# Minibinder design against a Bacillota nucleoside 2-deoxyribosyltransferase

The target is a nucleoside 2-deoxyribosyltransferase from Bacillota.

Target sequence: MNKSIFLICPVRNATEVQKQKMEKHISKIESQGHTIYYPARDTDQNDGVGYRICTDNLNAMKAADEIHIFWDPSSTGTLFDLGMAFALKKKLKIVNFEEVEITRSKSFSNMIRHWQNVSVLGDLISAIANSPADDM

Starting binder sequence: SLKKLKKAILKQAKKVQKAWEKIIKFLDDDDDDDDDDEEEKKKDKEFKSLVKELKELIKELSKMYAKFKKLLKKKEKKKKQ

Co-folded model of the target and the binder:
């Protein structure tokens, strides 16, 4: 079943390592027959103010079936988009899950881990339970 | 067998959910404002232990799921004949 995905990610200050990881994820998703909106590629970045960039990203996010995030808490654009995804009540999946720390006090790291658990772990359990694995 | 591995994965996923719930409960119960230094060190040690347990369970789940996907792919190739 083909899904549409919006990728929340750093754009302006993304490192080469981050870009490589994001592009690997995008290639994987597209090879599965899904579409994924990658703002660095798919949003026209020629905007001296940034309002139209935010508007385009919001509209793409509204159209998406689920949200994937490359978590970078130093990226203000990532945090802005995360707030939009939360308000839209989207399912969330974390691309760089091992890099998201668990903190002793409340944090957006803890919050998105919980959000993913509600969104994705239940879906994984259901997918495995409903798998047509025959034991012949 | 794939059926046995499927059951083991579902059981492991449940362990992961319970381990995360333990961390949530720890964070909800944690009261910073009256703790002395020794009690705070004990709470930090307990927290790190809960996080380590969760990470180990997730690592094992990932290994089991990778094995399941590999075996399912092999079985699908055989059925194409």
């Amino acid at each position: 079943m083909n899904k549409s995905i919006f990728l929340i990610c750093p754009v302006r200050n993304a490192t080469e390592v981050q870009k490589q990881k994001m592009e690997k994820h995008i290639s994987k998703i597209e090879s599965q027959g899904h579409t994924i909106y990658y703002p660095a590629r798919d949003t026209d970045q020629n905007d001296g103010v940034g309002y139209r960039i935010c508007t385009d990203n919001l509209n793409a996010m509204k159209a998406a079936d689920e949200i994937h995030i490359f978590w970078d808490p130093s990226s203000t654009g990532t945090l802005f988009d995360l707030g939009m995804a939360f308000a839209l009540k989207k399912k969330l999946k974390i691309v760089n899950f091992e890099e998201v720390e668990i903190t002793r006090s409340k944090s957006f790291s803890n919050m998105i881990r919980h959000w993913q658990n509600v969104s994705v772990l239940g879906d994984l359990i259901s997918a495995i339970a409903n798998s047509p694995a025959d034991d012949m | 067998s794939l059926k046995k591995l499927k059951k083991a994965i579902l059981k492991q996923a449940k362990k992961v959910q319970k381990a995360w719930e333990k961390i949530i409960k720890f964070l909800d119960d944690d009261d910073d404002d009256d703790d002395d230094d020794e009690e705070e060190k004990k709470k930090d040690k307990e927290f790190k232990s809960l996080v380590k347990e969760l990470k180990e369970l997730i690592k094992e789940l990932s290994k089991m799921y990778a094995k399941f996907k590999k075996l399912l792919k092999k079985k699908e190739k055989k059925k194409k004949q």

All structures and effects on binding described here are computed, and none has been checked by experiment.

Round 1. F47Q replaces Phe47, in the binder's second helix, which rests against target residues Ile102, Thr103 and Arg104. Predicted affinity is far lower than for the starting design, which remains the current lead. The variant cannot be placed on the target with confidence. The likely reason is that this target loop needs a broad nonpolar surface to lie against, which a polar glutamine does not supply.

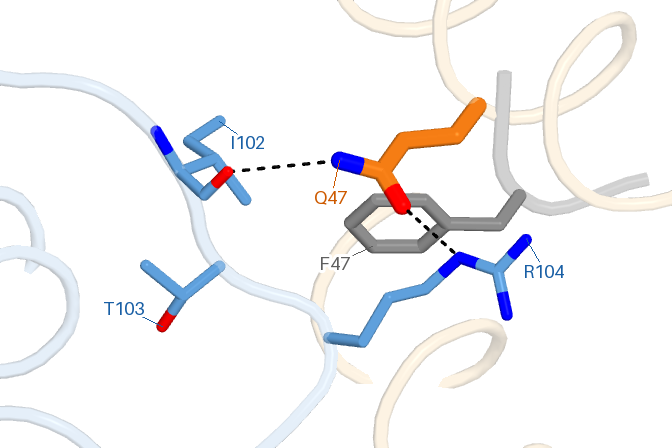
F47Q beside target Ile102, Thr103 and Arg104, with the old side chain in gray, the new one in orange and the target's residues in blue. Only one of the repeated predictions is pictured each time, with dashes for its possible hydrogen bonds; the text counts only contacts that most of the models share.

Round 2. K4R, L10F, F26P and L72A are made together. In the binder's first helix, Lys4 has no lasting contact, Leu10 lies against target Ile125 and Ile128, and Phe26 against target Arg104. Leu72, in the second helix, grazes target Ser131. The set lowers predicted affinity and is dropped. Phe10 keeps only Ile125, Pro26 leaves the target, and binder Asp30 and Asp44 lose their salt bridges to Arg104. Proline may disturb the helix end and loosen the grip on that arginine, though no single substitution can be blamed.

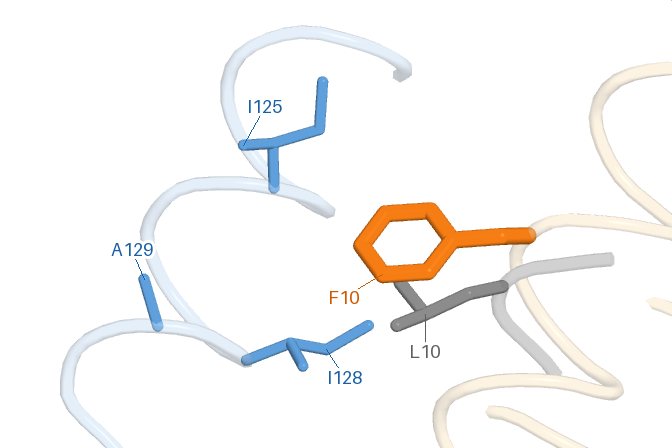
L10F with target Ile125, Ile128 and Ala129.

Round 3. K79Y changes a lysine near the end of the binder's second helix that makes no persistent contact with the target. Predicted affinity is about the same, and the current lead stands. Tyr79 also stays clear of the target, so its ring presumably has nothing to contribute.

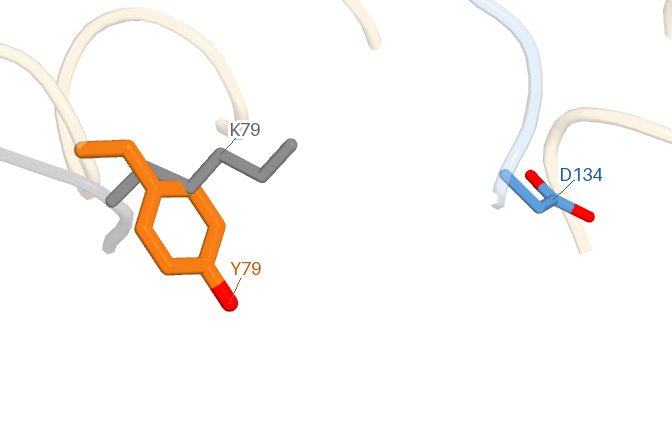
K79Y with target Asp134.

Round 4. This round combines K3N, I23V, D44G and F68Q. Binder Lys3 hydrogen-bonds through backbone to target Asp135, Ile23 brushes target Ile102, Asp44 forms a salt bridge with target Arg104, and Phe68 sits against target Ile128. The variant has lower predicted affinity and is set aside. Asn3, Val23 and Gly44 make only glancing contacts, and Gln68 comes away from the target. Uncovering the nonpolar Ile128 and putting a flexible glycine in a helix are both plausible costs, but their effects cannot be separated.

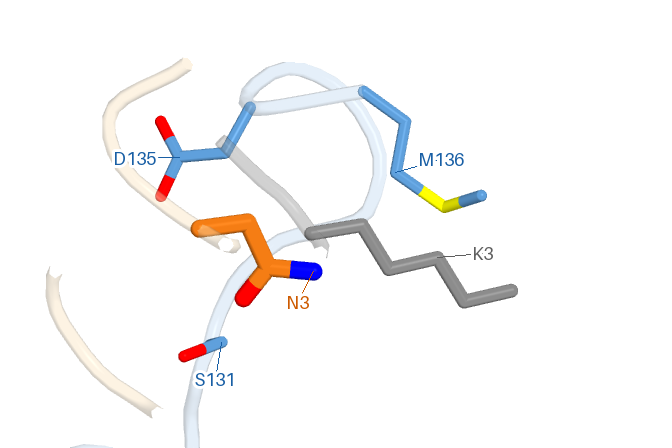
K3N with target Ser131, Asp135 and Met136.

Round 5. D44T alters the aspartate in the binder's second helix that pairs with target Arg104. There is little change in predicted affinity, and Asp44 is retained. Threonine hydrogen-bonds to the same arginine, which suggests that a neutral polar group can stand in for the charge here.

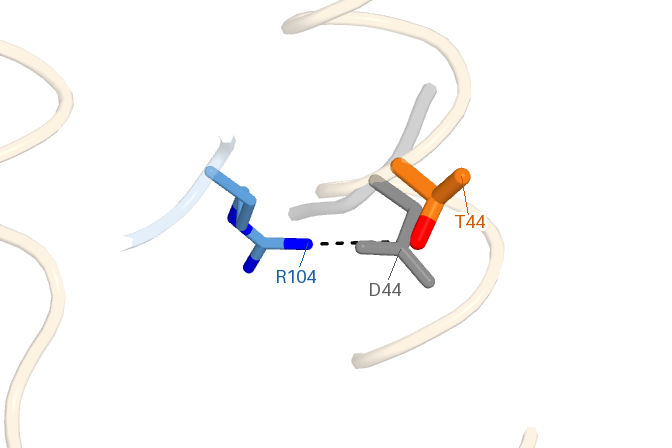
D44T with target Arg104.

Round 6. L2E acts at the start of the binder's first helix, where Leu2 touches target Ala133 and makes a backbone hydrogen bond with target Asp135. Predicted affinity holds roughly level, so the current lead is unchanged. Glu2 has no stable contact with the target. Since losing both interactions costs so little, this attachment to the target's tail probably contributes little.

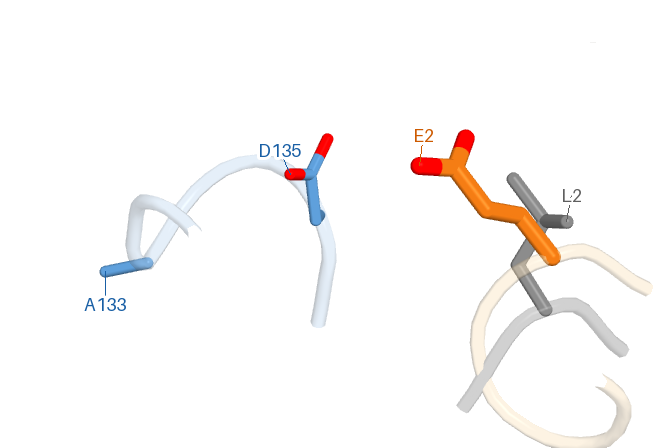
L2E with target Ala133 and Asp135.

Round 7. W20H replaces Trp20 in the binder's first helix, which spans target Ile102, Arg113 and His114 and hydrogen-bonds to His114. Predicted affinity comes out lower, and the substitution is not kept. His20 preserves the contact and hydrogen bond with His114 but reaches neither Ile102 nor Arg113. A smaller, more polar ring seems to offer too little nonpolar surface, and the hydrogen bond does not make up for it.

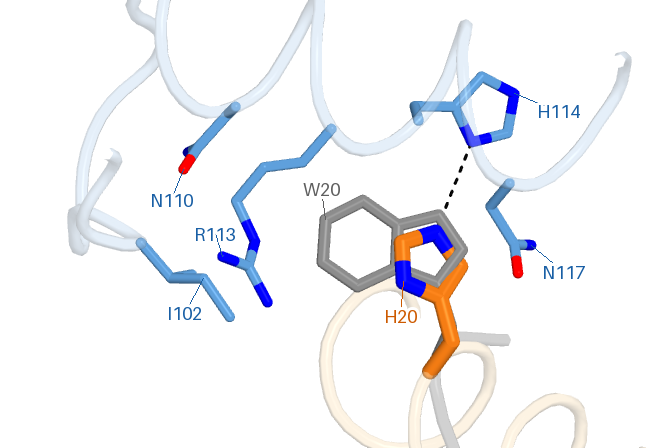
W20H with target Ile102, Asn110, Arg113, His114 and Asn117.

Round 8. I24T, F47M, I58T and Y65M are applied as a group. Binder Ile24 skims target His114, Phe47 covers the target's Ile102 to Arg104 loop, Ile58 meets target Phe97, and Tyr65 lies on target Leu124 and Ile128. Together they give lower predicted affinity, and the current lead stays. Met47 loses Thr103, Met65 loses Ile128, and the threonines make only faint contact. Thinner nonpolar packing in several places may add up to the loss.

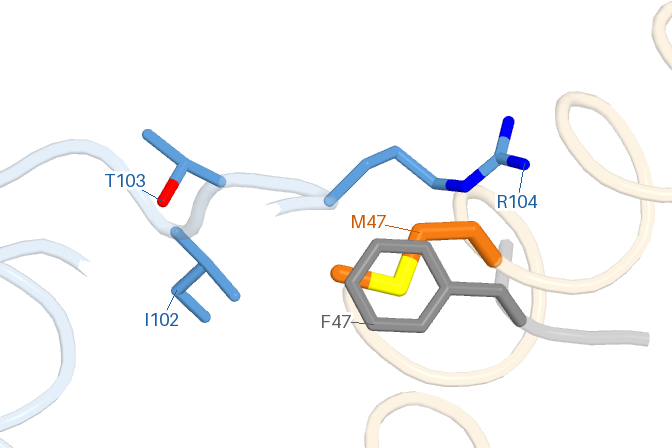
F47M with target Ile102, Thr103 and Arg104.

Round 9. W20M returns to the binder tryptophan that contacts target Ile102, Arg113 and His114. Predicted affinity is higher, and this variant becomes the current lead. Met20 lies against target His114 and Asn117, without the hydrogen bond. Along the same helix, binder Val16 now meets target Leu121 and Ile9 meets target Leu124. Like histidine, methionine gives up Ile102 and Arg113, but it is nonpolar and flexible, which may let the binder's helix settle better against the target's.

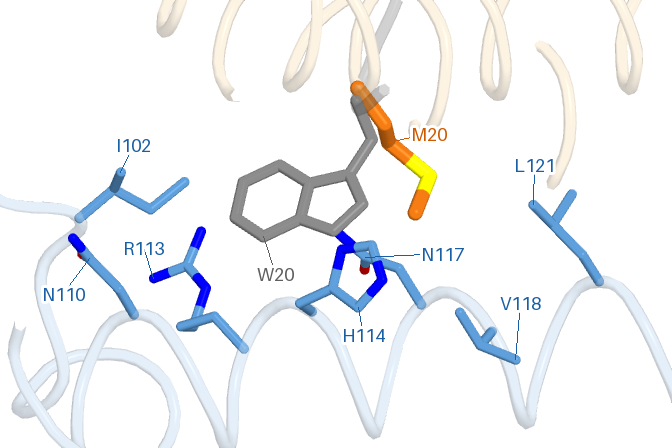
W20M with target Ile102, Asn110, Arg113, His114, Asn117, Val118 and Leu121.

Round 10. The substitutions are L2K, V16I, L61F and F68Y. Binder Leu2 is in slight contact with target Asp134, while Val16 rests on target Leu121, Leu61 on Leu124, and Phe68 on Ile128 and Ser131. Predicted affinity falls far below that of the current lead, and the set is discarded. No reliable bound arrangement emerges, so there are no contacts to explain the loss. Enlarging several side chains along the same target helix could overcrowd the interface.

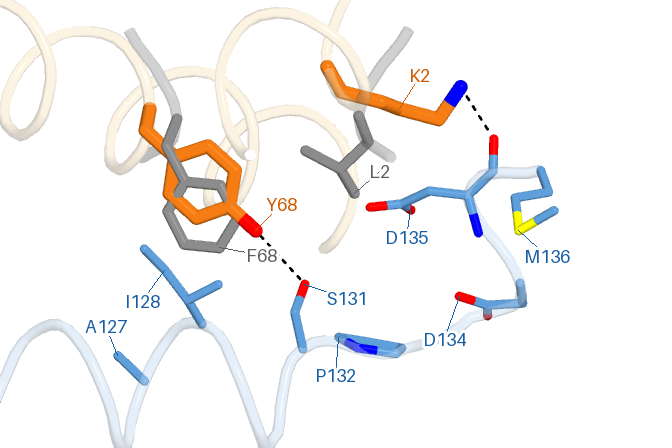
F68Y and L2K with target Ala127, Ile128, Ser131, Pro132, Asp134, Asp135 and Met136.

Round 11. A13I changes an alanine in the binder's first helix that only just reaches target Leu121. The result is higher predicted affinity, and Ile13 joins Met20 in the current lead. The isoleucine fits against both Leu121 and Ile125 of the target, although binder Ile9 loses target Leu124. The larger branched side chain probably fills space that alanine leaves open over this hydrophobic face.

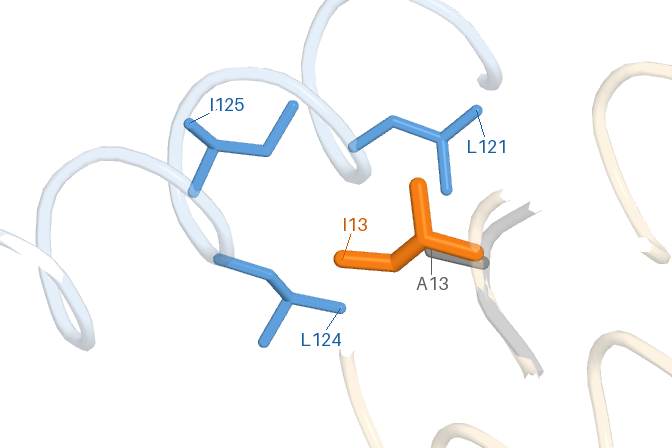
A13I with target Leu121, Leu124 and Ile125.

Round 12. L2F, K43R, D44W and F68W enter together. Binder Leu2 touches target Asp134, Lys43 and Asp44 both lie against target Arg104, with Asp44 forming a salt bridge, and Phe68 contacts target Ile128 and Ser131. Predicted affinity is lower, leaving the current lead in place. Phe2 and Trp68 keep their positions' partners, and Trp44 spreads over the target's Ile102 to Arg104 loop. However, the salt bridge is gone, Arg43 puts positive charge close to Arg104, and binder Phe47 loses that arginine. Repulsion and crowding at the loop may outweigh the added surface.

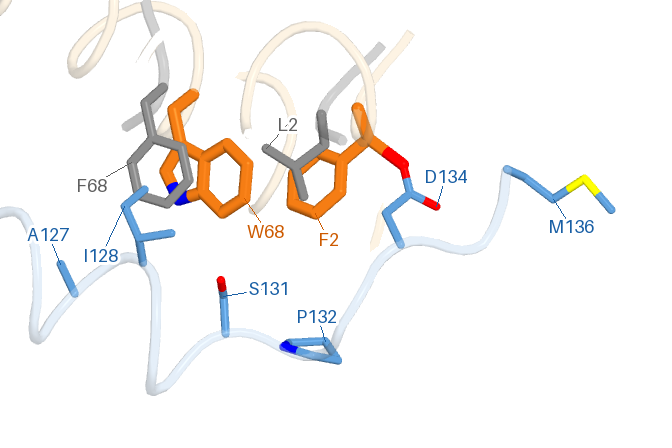
F68W and L2F with target Ala127, Ile128, Ser131, Pro132, Asp134 and Met136.

Round 13. Y65L replaces the tyrosine in the binder's second helix that now leans on target Leu124. This lowers predicted affinity, so Tyr65 stays. Leu65 touches both Leu124 and Ile128 of the target, while elsewhere binder Val16 loses target Leu121 and binder Lys6 shifts a hydrogen bond from target Ser131 to Ala129. The local contacts do not explain the drop, though a flat ring may seat the binder better than leucine does.

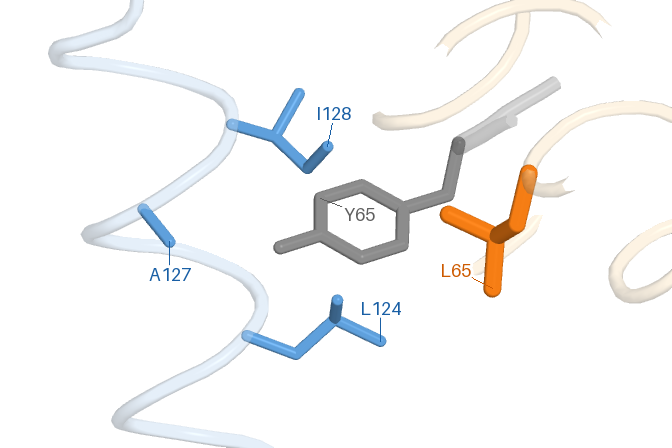
Y65L with target Leu124, Ala127 and Ile128.

Round 14. E40D, K52Q, Y65F and K75V all fall in the binder's second helix. Glu40 forms a salt bridge with target Arg104, Lys52 has no regular partner, Tyr65 contacts target Leu124, and Lys75 pairs with target Asp134. Predicted affinity is higher, and all four pass into the current lead. Asp40 keeps the salt bridge and adds a backbone hydrogen bond with Arg104, Phe65 contacts target Ala127 as well as Leu124, Val75 rests against target Asp135, and Gln52 remains free. A closer hold on the arginine and a fully nonpolar ring could each help, but neither is tested alone.

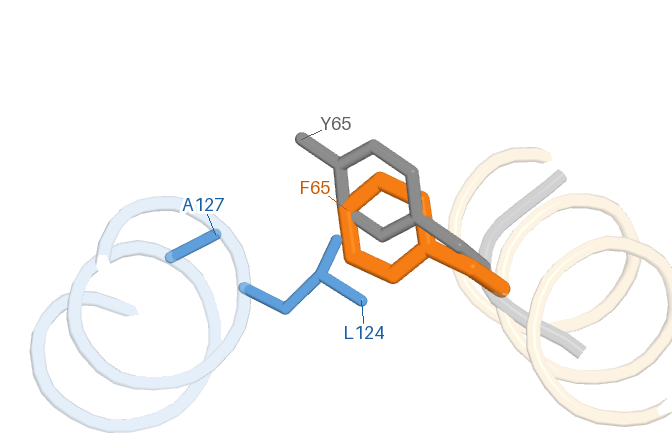
Y65F with target Leu124 and Ala127.

Round 15. K3R exchanges the binder lysine lying against target Asp134 for another positive residue. Predicted affinity hardly moves, and Lys3 is kept. Arg3 only brushes target Ala133 and Asp134 and forms no salt bridge, consistent with a loose attachment at the target's tail.

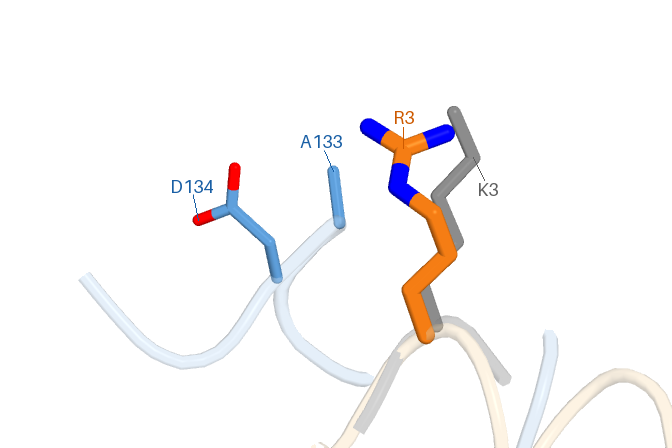
K3R with target Ala133 and Asp134.

Round 16. I13R, M20N, I24S and L27W alter the binder's first helix. Ile13 sits on target Leu121 and Ile125, Met20 on target His114 and Asn117, and Leu27 on target Arg104, while Ile24 lightly touches His114. The variant's predicted affinity is far lower, and it is not carried forward. Its placement on the target is too uncertain to give contacts. Putting charged or polar groups where nonpolar ones help, at positions 13 and 20, is a likely cause, although the other substitutions may contribute.

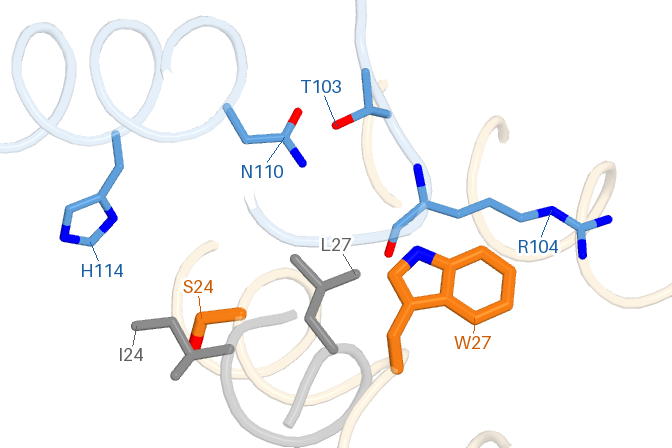
L27W and I24S with target Thr103, Arg104, Asn110 and His114.

Round 17. D44Q changes binder Asp44, which in the current lead lies against target Arg104 without a salt bridge. Predicted affinity is essentially unchanged, and the substitution is not adopted. Gln44 hydrogen-bonds to the arginine, as threonine does in round 5, again suggesting that this position needs no charge.

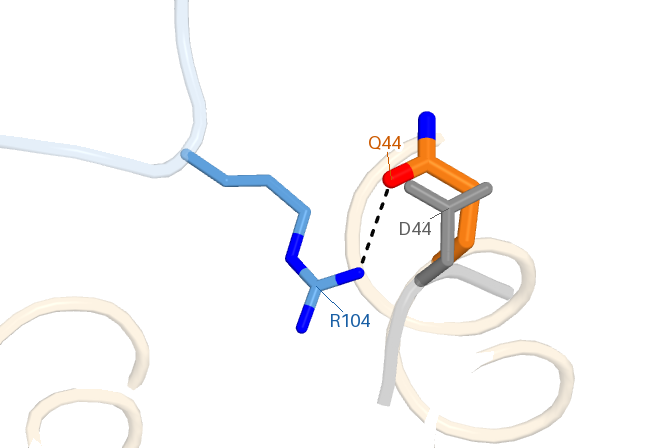
D44Q with target Arg104.

The best design overall is the one from round 14, carrying A13I, W20M, E40D, K52Q, Y65F and K75V. Its predicted affinity is far higher than that of the starting design, and its interface is modeled with confidence.

Final binder sequence: SLKKLKKAILKQIKKVQKAMEKIIKFLDDDDDDDDDDEEDKKKDKEFKSLVQELKELIKELSKMFAKFKKLLKKVEKKKKQ

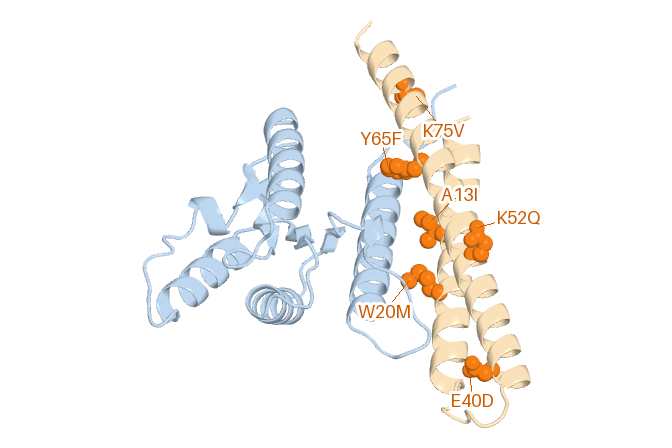
The whole final complex, with the target in pale blue, the binder in pale orange and the side chains that differ from the start as orange spheres.

The predictions favor a binder that covers two regions of this target. Along the target's helical surface from His114 to Ile128, they favor well-fitted nonpolar side chains: a flexible methionine at binder position 20 and an isoleucine at 13, each helpful on its own, supported by Ile9, Leu10, Val16, Leu61 and Phe68. Position 65 does better with an aromatic ring than with leucine. At the target's Ile102 to Arg104 loop, they favor phenylalanine at binder position 47, with Leu27 and Val51 alongside and Asp30 and Asp40 pairing with Arg104. Position 44 accepts neutral polar residues, and positions 2, 3 and 79, near the target's tail, tolerate the single substitutions tried.

The clearest things to avoid, by these predictions, are glutamine at binder position 47, histidine at 20 and leucine at 65. Combined substitutions also argue, less directly, against polar groups on the hydrophobic face, an arginine close to target Arg104, proline or glycine in the binder's helices, and enlarging several packed side chains at once.